The target is a probable redox protein of the C_GCAxxG_C_C family from Mangrovibacterium, or possibly one domain of it. The site is a mostly helical surface that mixes nonpolar and charged side chains. All structures and effects on binding here are a model's predictions, not measurements.

Target sequence: MNRTDKALACFENFNCCQAVLTAFNKEIGLTEAYCLKLGAGFGGGMNCGETCGAVTGAYMVLGLSKAYATPTPESKIKMKEDTLHFNRLFREKQGSLLCKELLGVNVSLPEGRAFAQENYLFETRCPHFIASACRILDQLLDAQKKGA

Starting binder, a 93-residue minibinder: NDEEEEKKEILEKLEKYLNAALKIFKYDKKNNDDKDKILEDLEYYKELGELLKRLYINKAKKKFGGKSGKLIKAIKKIYKEFLEEAEKIEKEN

The predicted pose of the binder on its target:
Amino acid sequence: MNRTDKALACFENFNCCQAVLTAFNKEIGLTEAYCLKLGAGFGGGMNCGETCGAVTGAYMVLGLSKAYATPTPESKIKMKEDTLHFNRLFREKQGSLLCKELLGVNVSLPEGRAFAQENYLFETRCPHFIASACRILDQLLDAQKKGA
Amino acid sequence: NDEEEEKKEILEKLEKYLNAALKIFKYDKKNNDDKDKILEDLEYYKELGELLKRLYINKAKKKFGGKSGKLIKAIKKIYKEFLEEAEKIEKEN
Repeated sequence: MNRTDKALACFENFNCCQAVLTAFNKEIGLTEAYCLKLGAGFGGGMNCGETCGAVTGAYMVLGLSKAYATPTPESKIKMKEDTLHFNRLFREKQGSLLCKELLGVNVSLPEGRAFAQENYLFETRCPHFIASACRILDQLLDAQKKGA
Repeated sequence: NDEEEEKKEILEKLEKYLNAALKIFKYDKKNNDDKDKILEDLEYYKELGELLKRLYINKAKKKFGGKSGKLIKAIKKIYKEFLEEAEKIEKEN
């Protein structure tokens, strides 16, 4: 089962952040259970329609895979550059980083959630966001291995 | 029986979601006259269809094992019809 398929299977019962984190659990050295706990609060754009859970999950994968323990200017710049690189690639494919912009409604509000449910936006949009996050992460993590 | 009803429900959900995607694509095309953007949208929805097809094939295998063959064929047929309809939408004036 490829990485995107693993994430989408998780997404059936869990949020986008949990799905992306869990798909990379081996690369970040965490159990699936810990990934689910870490990502639990990031659905629905952190329950406020803001940054998409697939994006915040990707940030956590990047941070955990690079193991920045010492706060030097060099390590801060590198993490910022990797985050900005992810953001650029994700925006190019999806048009935004924000759940409410990606779905066109704020699902943290009752009206927005009802609209998204009635129009199957979680089923017709979020799989593509998750797939994009997984593909971009694979690209960025593979470049890291080659550069090491 | 319960097994046949479960298989029917799986197919109905897949059709429902793919039809919803086609409605969104048709709406997006109606409100956009940039041909490059419409072609990008077509590829977006074709990729979504492929993701959902794989998800539903994996569900069928997990749920029914070696008895999933007819269901998998039906899933693939629904996906093929979705691709054909998406391309028709792109080509309509």

The binder's first helix sets K16, Y17 and A20 against target Y120, and A21 against target T124. Its second helix runs from target K93, Q94, H128 and R135, across L8, P127 and A131, to the acidic D5 and E12. Each trial is compared with the working design, the best so far, which at first is the starting binder. Replacements always refer to the binder.

## Trial 1

Q: What does K16G/Y17F/I24S/R54Q do?

A: The predicted effect is strongly negative, and no reliable binding mode emerges. Binder K16 and Y17 originally rest on target Y120, I24 grazes the target, and R54 forms a salt bridge with target D5. Glycine removes a side chain and tends to weaken helices, while glutamine lacks the charge for that bridge. Either could contribute.

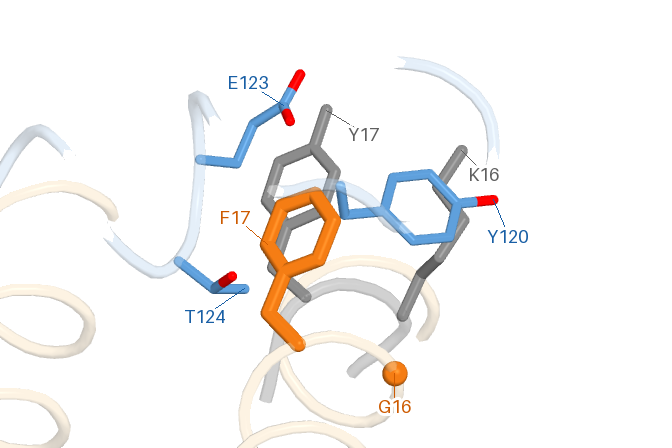
Y17F and K16G near target Y120, E123 and T124, with old side chains gray, new ones orange and target residues blue. Throughout, dashed lines are the polar contacts of just the one model drawn; a bond that most other predictions lack is treated as absent in the text.

## Trial 2

Q: How does E47Q/N58Y fare?

A: Predicted affinity falls. Binder E47 forms salt bridges with target K93 and R135 and a hydrogen bond to H128, whereas neutral Q47 only brushes H128. Y58 gains packing on target M1 and A9, but binder A21 leaves target T124. The lost charge pairing plausibly outweighs the new contacts.

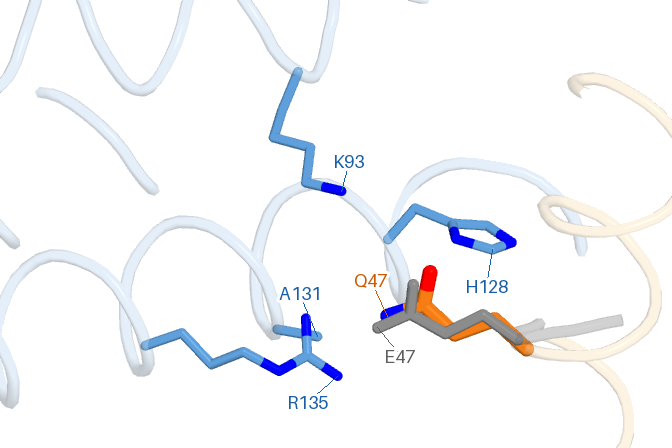
E47Q with target K93, H128, A131 and R135.

## Trial 3

Q: What follows from Y17H/Y44E/E47M/L48E?

A: The set is predicted to be highly deleterious, leaving the binder's placement uncertain. In the working design, Y44 lies against target H128 and hydrogen-bonds to Q94, while L48 covers target T124 and P127. Glutamates replace both nonpolar surfaces and position 47 loses its charge, so several explanations compete.

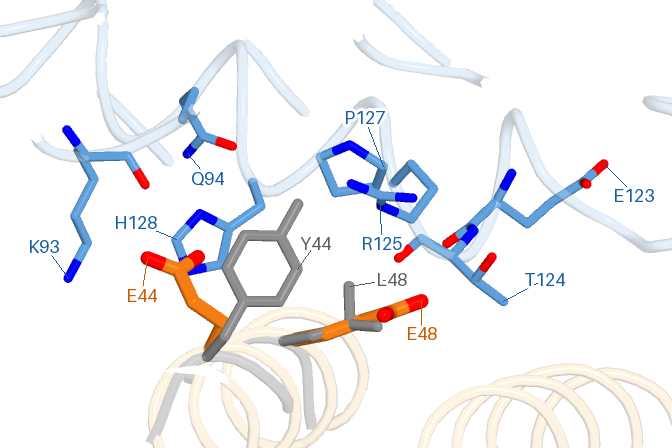
Y44E and L48E, laid onto the earlier design's pose, near target Q94, T124, P127 and H128.

## Trial 4

Q: What happens with Y44F/E47L/R54H/L55I?

A: Predicted affinity falls sharply, with no dependable docking. Phenylalanine keeps the ring at binder position 44 but lacks the hydroxyl, and isoleucine reshapes the contact with target L8 and E12. The larger cost may be replacing E47 and R54, which pair with opposite charges on the target.

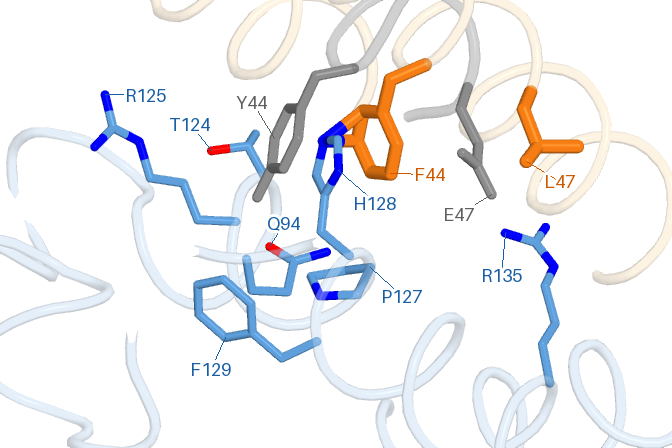
Y44F and E47L near target Q94, H128 and R135.

## Trial 5

Q: What is the effect of A21Y/E47N?

A: The predicted effect is very negative, and the complex cannot be modelled with confidence. Binder A21 fits against target T124, where tyrosine may be too bulky. Asparagine is uncharged and shorter than glutamate, so it cannot reproduce the salt bridges to target K93 and R135.

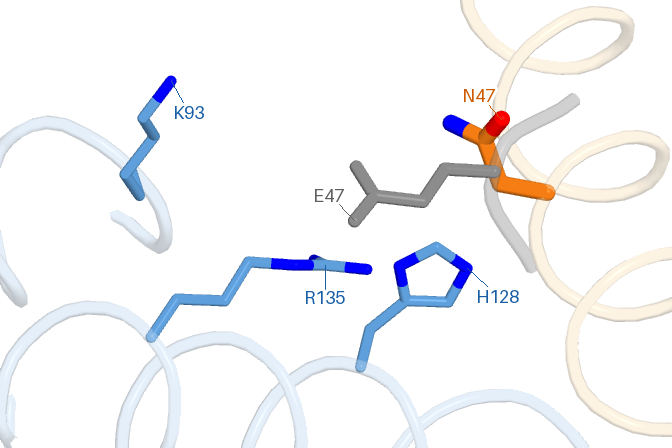
E47N with target K93, H128 and R135.

## Trial 6

Q: How does Y17H/L18F/L48E/L51F compare?

A: It is predicted to be deleterious. Binder H17 keeps target Y120 and E123 and adds T124, while position 18 stays off the interface. E48 trades packing on target T124 and P127 for a hydrogen bond and packing with H128. F51 leaves target L8 for P127 and H128, keeping A131. Meanwhile binder Y44 loses its packing on H128, and E47 its hydrogen bond there, suggesting a less favorable seating.

Because Y17H and L48E still allow docking here, Y44E and E47M become the likelier culprits in trial 3.

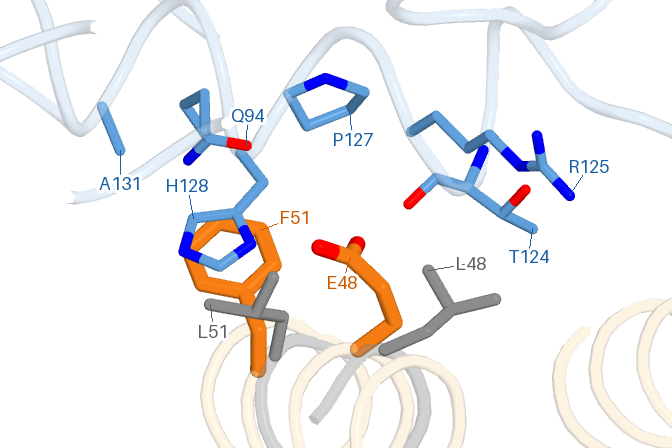
L51F and L48E near target T124, P127, H128 and A131, with the old binder laid onto the new pose.

## Trial 7

Q: What comes of Y17F/Y44Q?

A: Predicted affinity drops steeply, and no clear binding mode remains. Binder Y17, which lies on target Y120 and E123, loses only its hydroxyl. Position 44 loses the ring that meets target H128. That looks the greater disturbance, though the pair does not separate them.

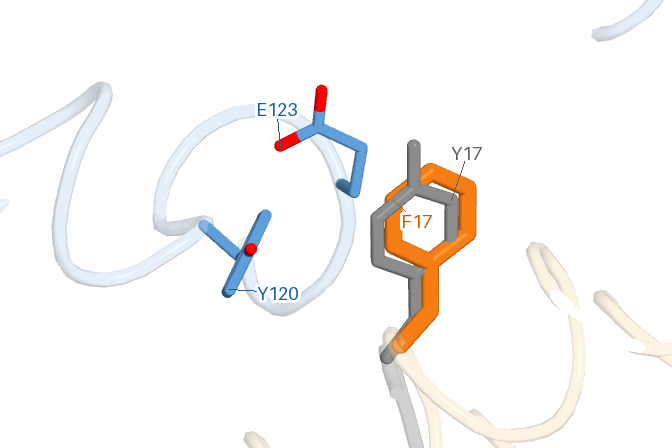
Y17F with target Y120 and E123.

## Trial 8

Q: What does L51E/L52N do?

A: The pair is predicted to be strongly deleterious, with no trustworthy placement. Binder L51 sits on target L8 and A131, a nonpolar patch where burying a charge is probably costly. L52 hardly reaches target E123, but asparagine there could weaken the binder's helix.

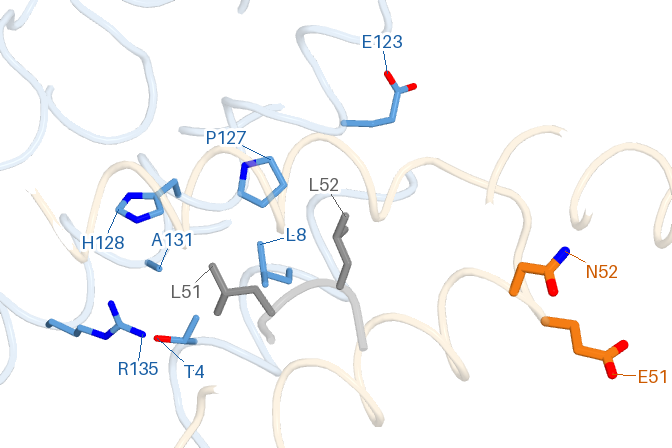
L51E and L52N, laid onto the earlier design's pose, near target L8, E123, P127 and A131.

## Trial 9

Q: How does Y44E/K59N fare?

A: The predicted effect is heavily negative, and docking becomes unreliable. Both ends of the second helix's contact strip change: binder Y44 gives up the ring facing target H128, and K59 the charge that pairs with target E12. Either loss could loosen the helix's hold.

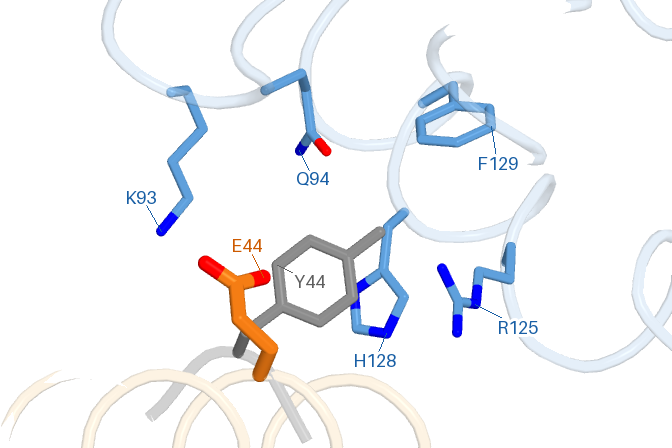
Y44E near target K93, Q94 and H128.

## Trial 10

Q: What happens with Y44F/E47V/L48K/L52E?

A: Predicted affinity falls a long way, without a credible complex. Valine cannot make the salt bridges of binder E47, and lysine brings a charge to where L48 meets target T124 and P127. With positions 44 and 52 also changed, no single cause can be assigned.

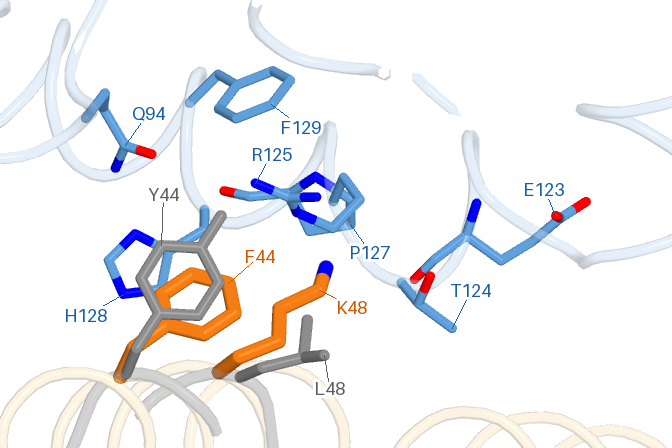
Y44F and L48K, laid onto the earlier design's pose, near target Q94, T124, P127 and H128.

## Trial 11

Q: What is the effect of L48V/L51W?

A: It is predicted to be highly deleterious, and the binder finds no convincing position. Both side chains stay hydrophobic, which suggests that shape matters too. Valine may fall short of target T124 and P127, while tryptophan may crowd L8 and A131.

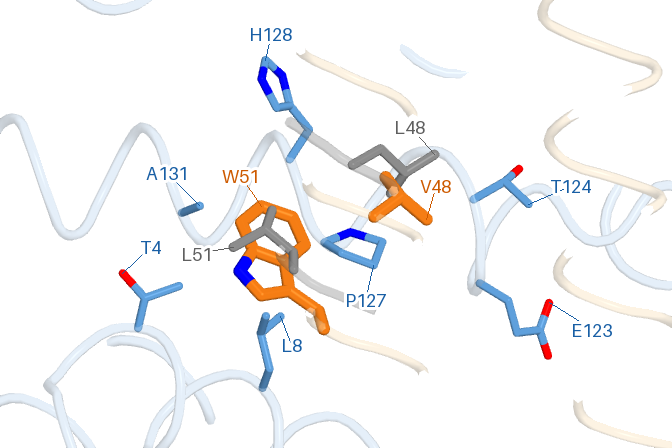
L51W and L48V near target L8, T124, P127 and A131.

## Trial 12

Q: What follows from Y17N/I24Q/L55R/N58R?

A: The predicted effect is negative. Binder N17 keeps target E123 but loses Y120, and Q24 and R58 make only glancing contacts. R55 gains a salt bridge with target E12 but leaves L8, and binder K59 loses its own bridge to E12. One charge pair seems merely to displace another while packing is lost.

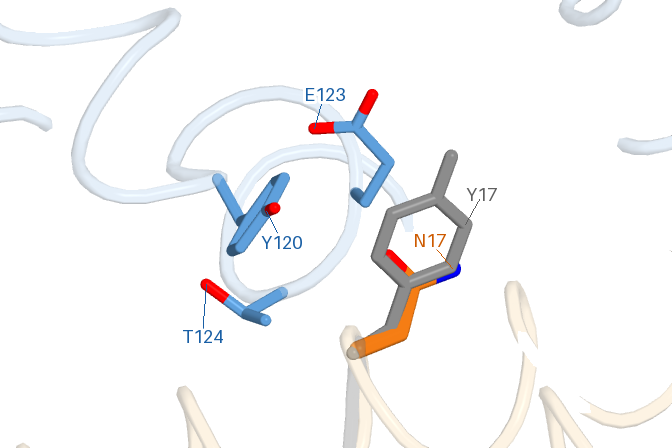
Y17N with target Y120, E123 and T124.

## Trial 13

Q: How does Y44S/L51Y compare?

A: Predicted affinity falls markedly, leaving the docking in doubt. Serine is probably too small to cover target H128 as binder Y44 does. Tyrosine brings bulk and a polar tip to target L8 and A131, where phenylalanine and tryptophan also appear only in weaker designs.

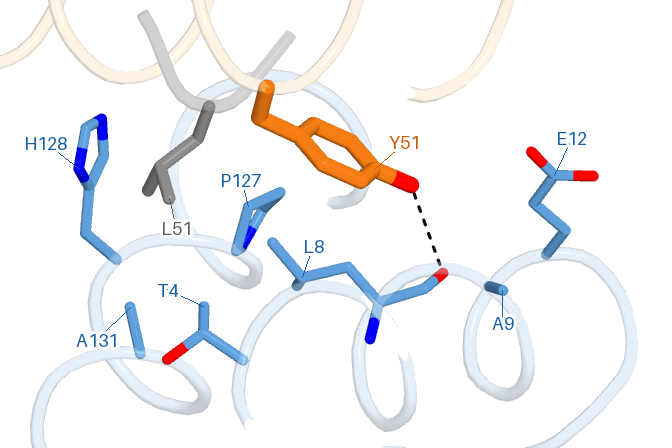
L51Y near target L8, P127 and A131.

## Trial 14

Q: What comes of Y79K/E92D?

A: The pair is predicted to be beneficial and joins the working design. Neither position, in the binder's third helix and terminal loop, contacts the target steadily before or after. Elsewhere, binder L51 takes over target P127 from L48, and E47 loses its bridge to target K93. These contacts do not explain the gain, which may arise through the binder's own fold.

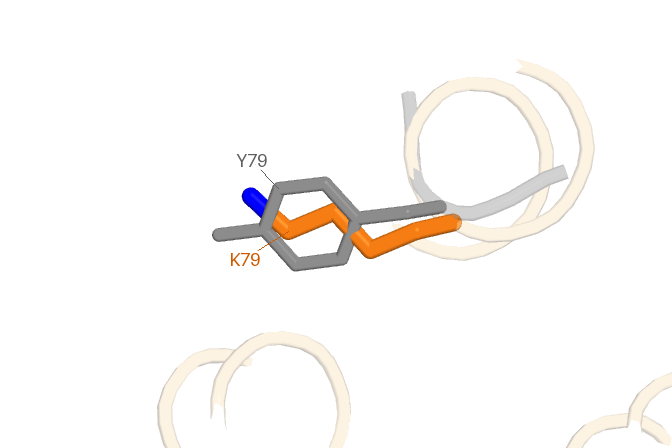
Y79K, with no target residue close enough to be drawn.

## Trial 15

Q: What does N1S/E9K/Y45Q/K70E do?

A: Predicted affinity rises, and these replacements are carried forward too. None of these binder positions touches the target consistently, and the interface contacts show no clear change. An effect on helix stability or charge distribution is possible, but no replacement can be credited alone.

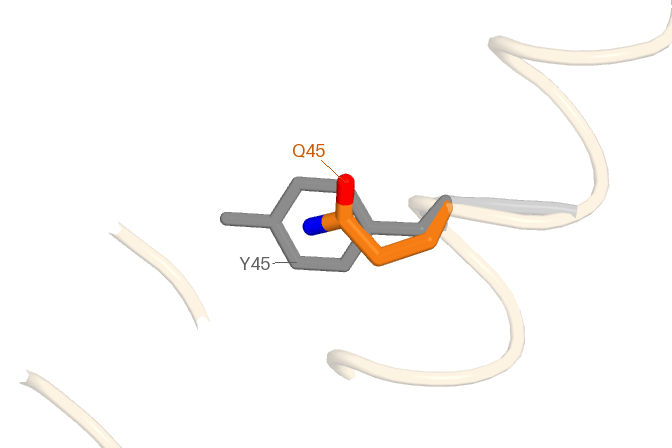
Y45Q, with no target residue near enough to be shown.

## Trial 16

Q: How does L52A/L55G fare?

A: The predicted effect is strongly negative, with no well-defined complex, so the working design stands. Binder L55 covers target L8, A9 and E12, while L52 only skims E123 and P127. Glycine removes that cover and may destabilize the helix, and alanine trims the neighboring nonpolar surface.

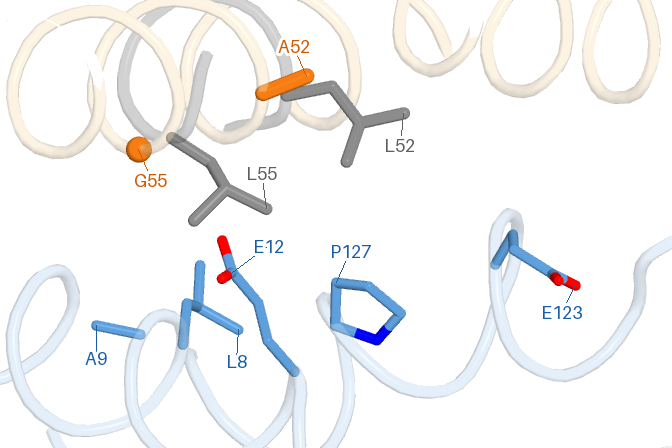
L55G and L52A with target L8, A9, E12, E123 and P127.

## The resulting design

The best design comes from trial 15 and carries N1S/E9K/Y45Q/K70E/Y79K/E92D. It is predicted to bind far better than the starting binder, with a confidently modelled interface.

Final sequence: SDEEEEKKKILEKLEKYLNAALKIFKYDKKNNDDKDKILEDLEYQKELGELLKRLYINKAKKKFGGKSGELIKAIKKIKKEFLEEAEKIEKDN

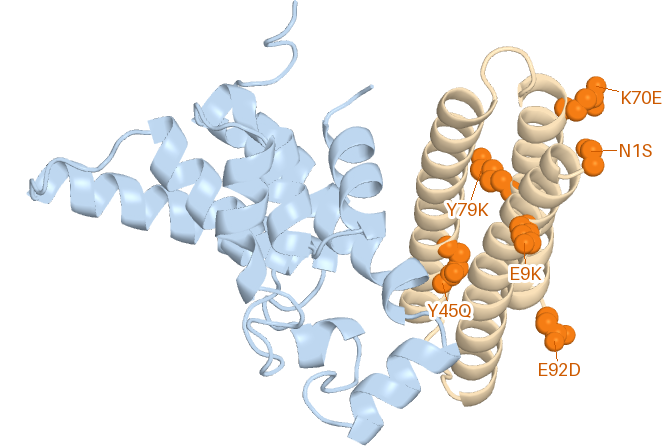
The whole final complex, with the target pale blue, the binder pale orange and side chains that differ from the start as orange spheres.

## What this target wants

The predictions favor keeping the original contact face and varying positions away from it. Since replacements always come in groups, the preferences at individual positions are inferences.

At the center, they favor leucines at binder positions 48, 51 and 55, covering target T124, P127, A131, L8 and A9. Binder Y44 lies against target H128, and every variant that replaces it is predicted to be far weaker. Complementary charges flank this core: binder E47 with target R135, R54 with D5, and K59 with E12. On the first helix, the favored design keeps K16, Y17 and A20 on target Y120, and small A21 against T124.

The predictions argue against removing those charges, putting charged, bulkier or shorter side chains in place of the central leucines, and introducing glycine into the contacting helices.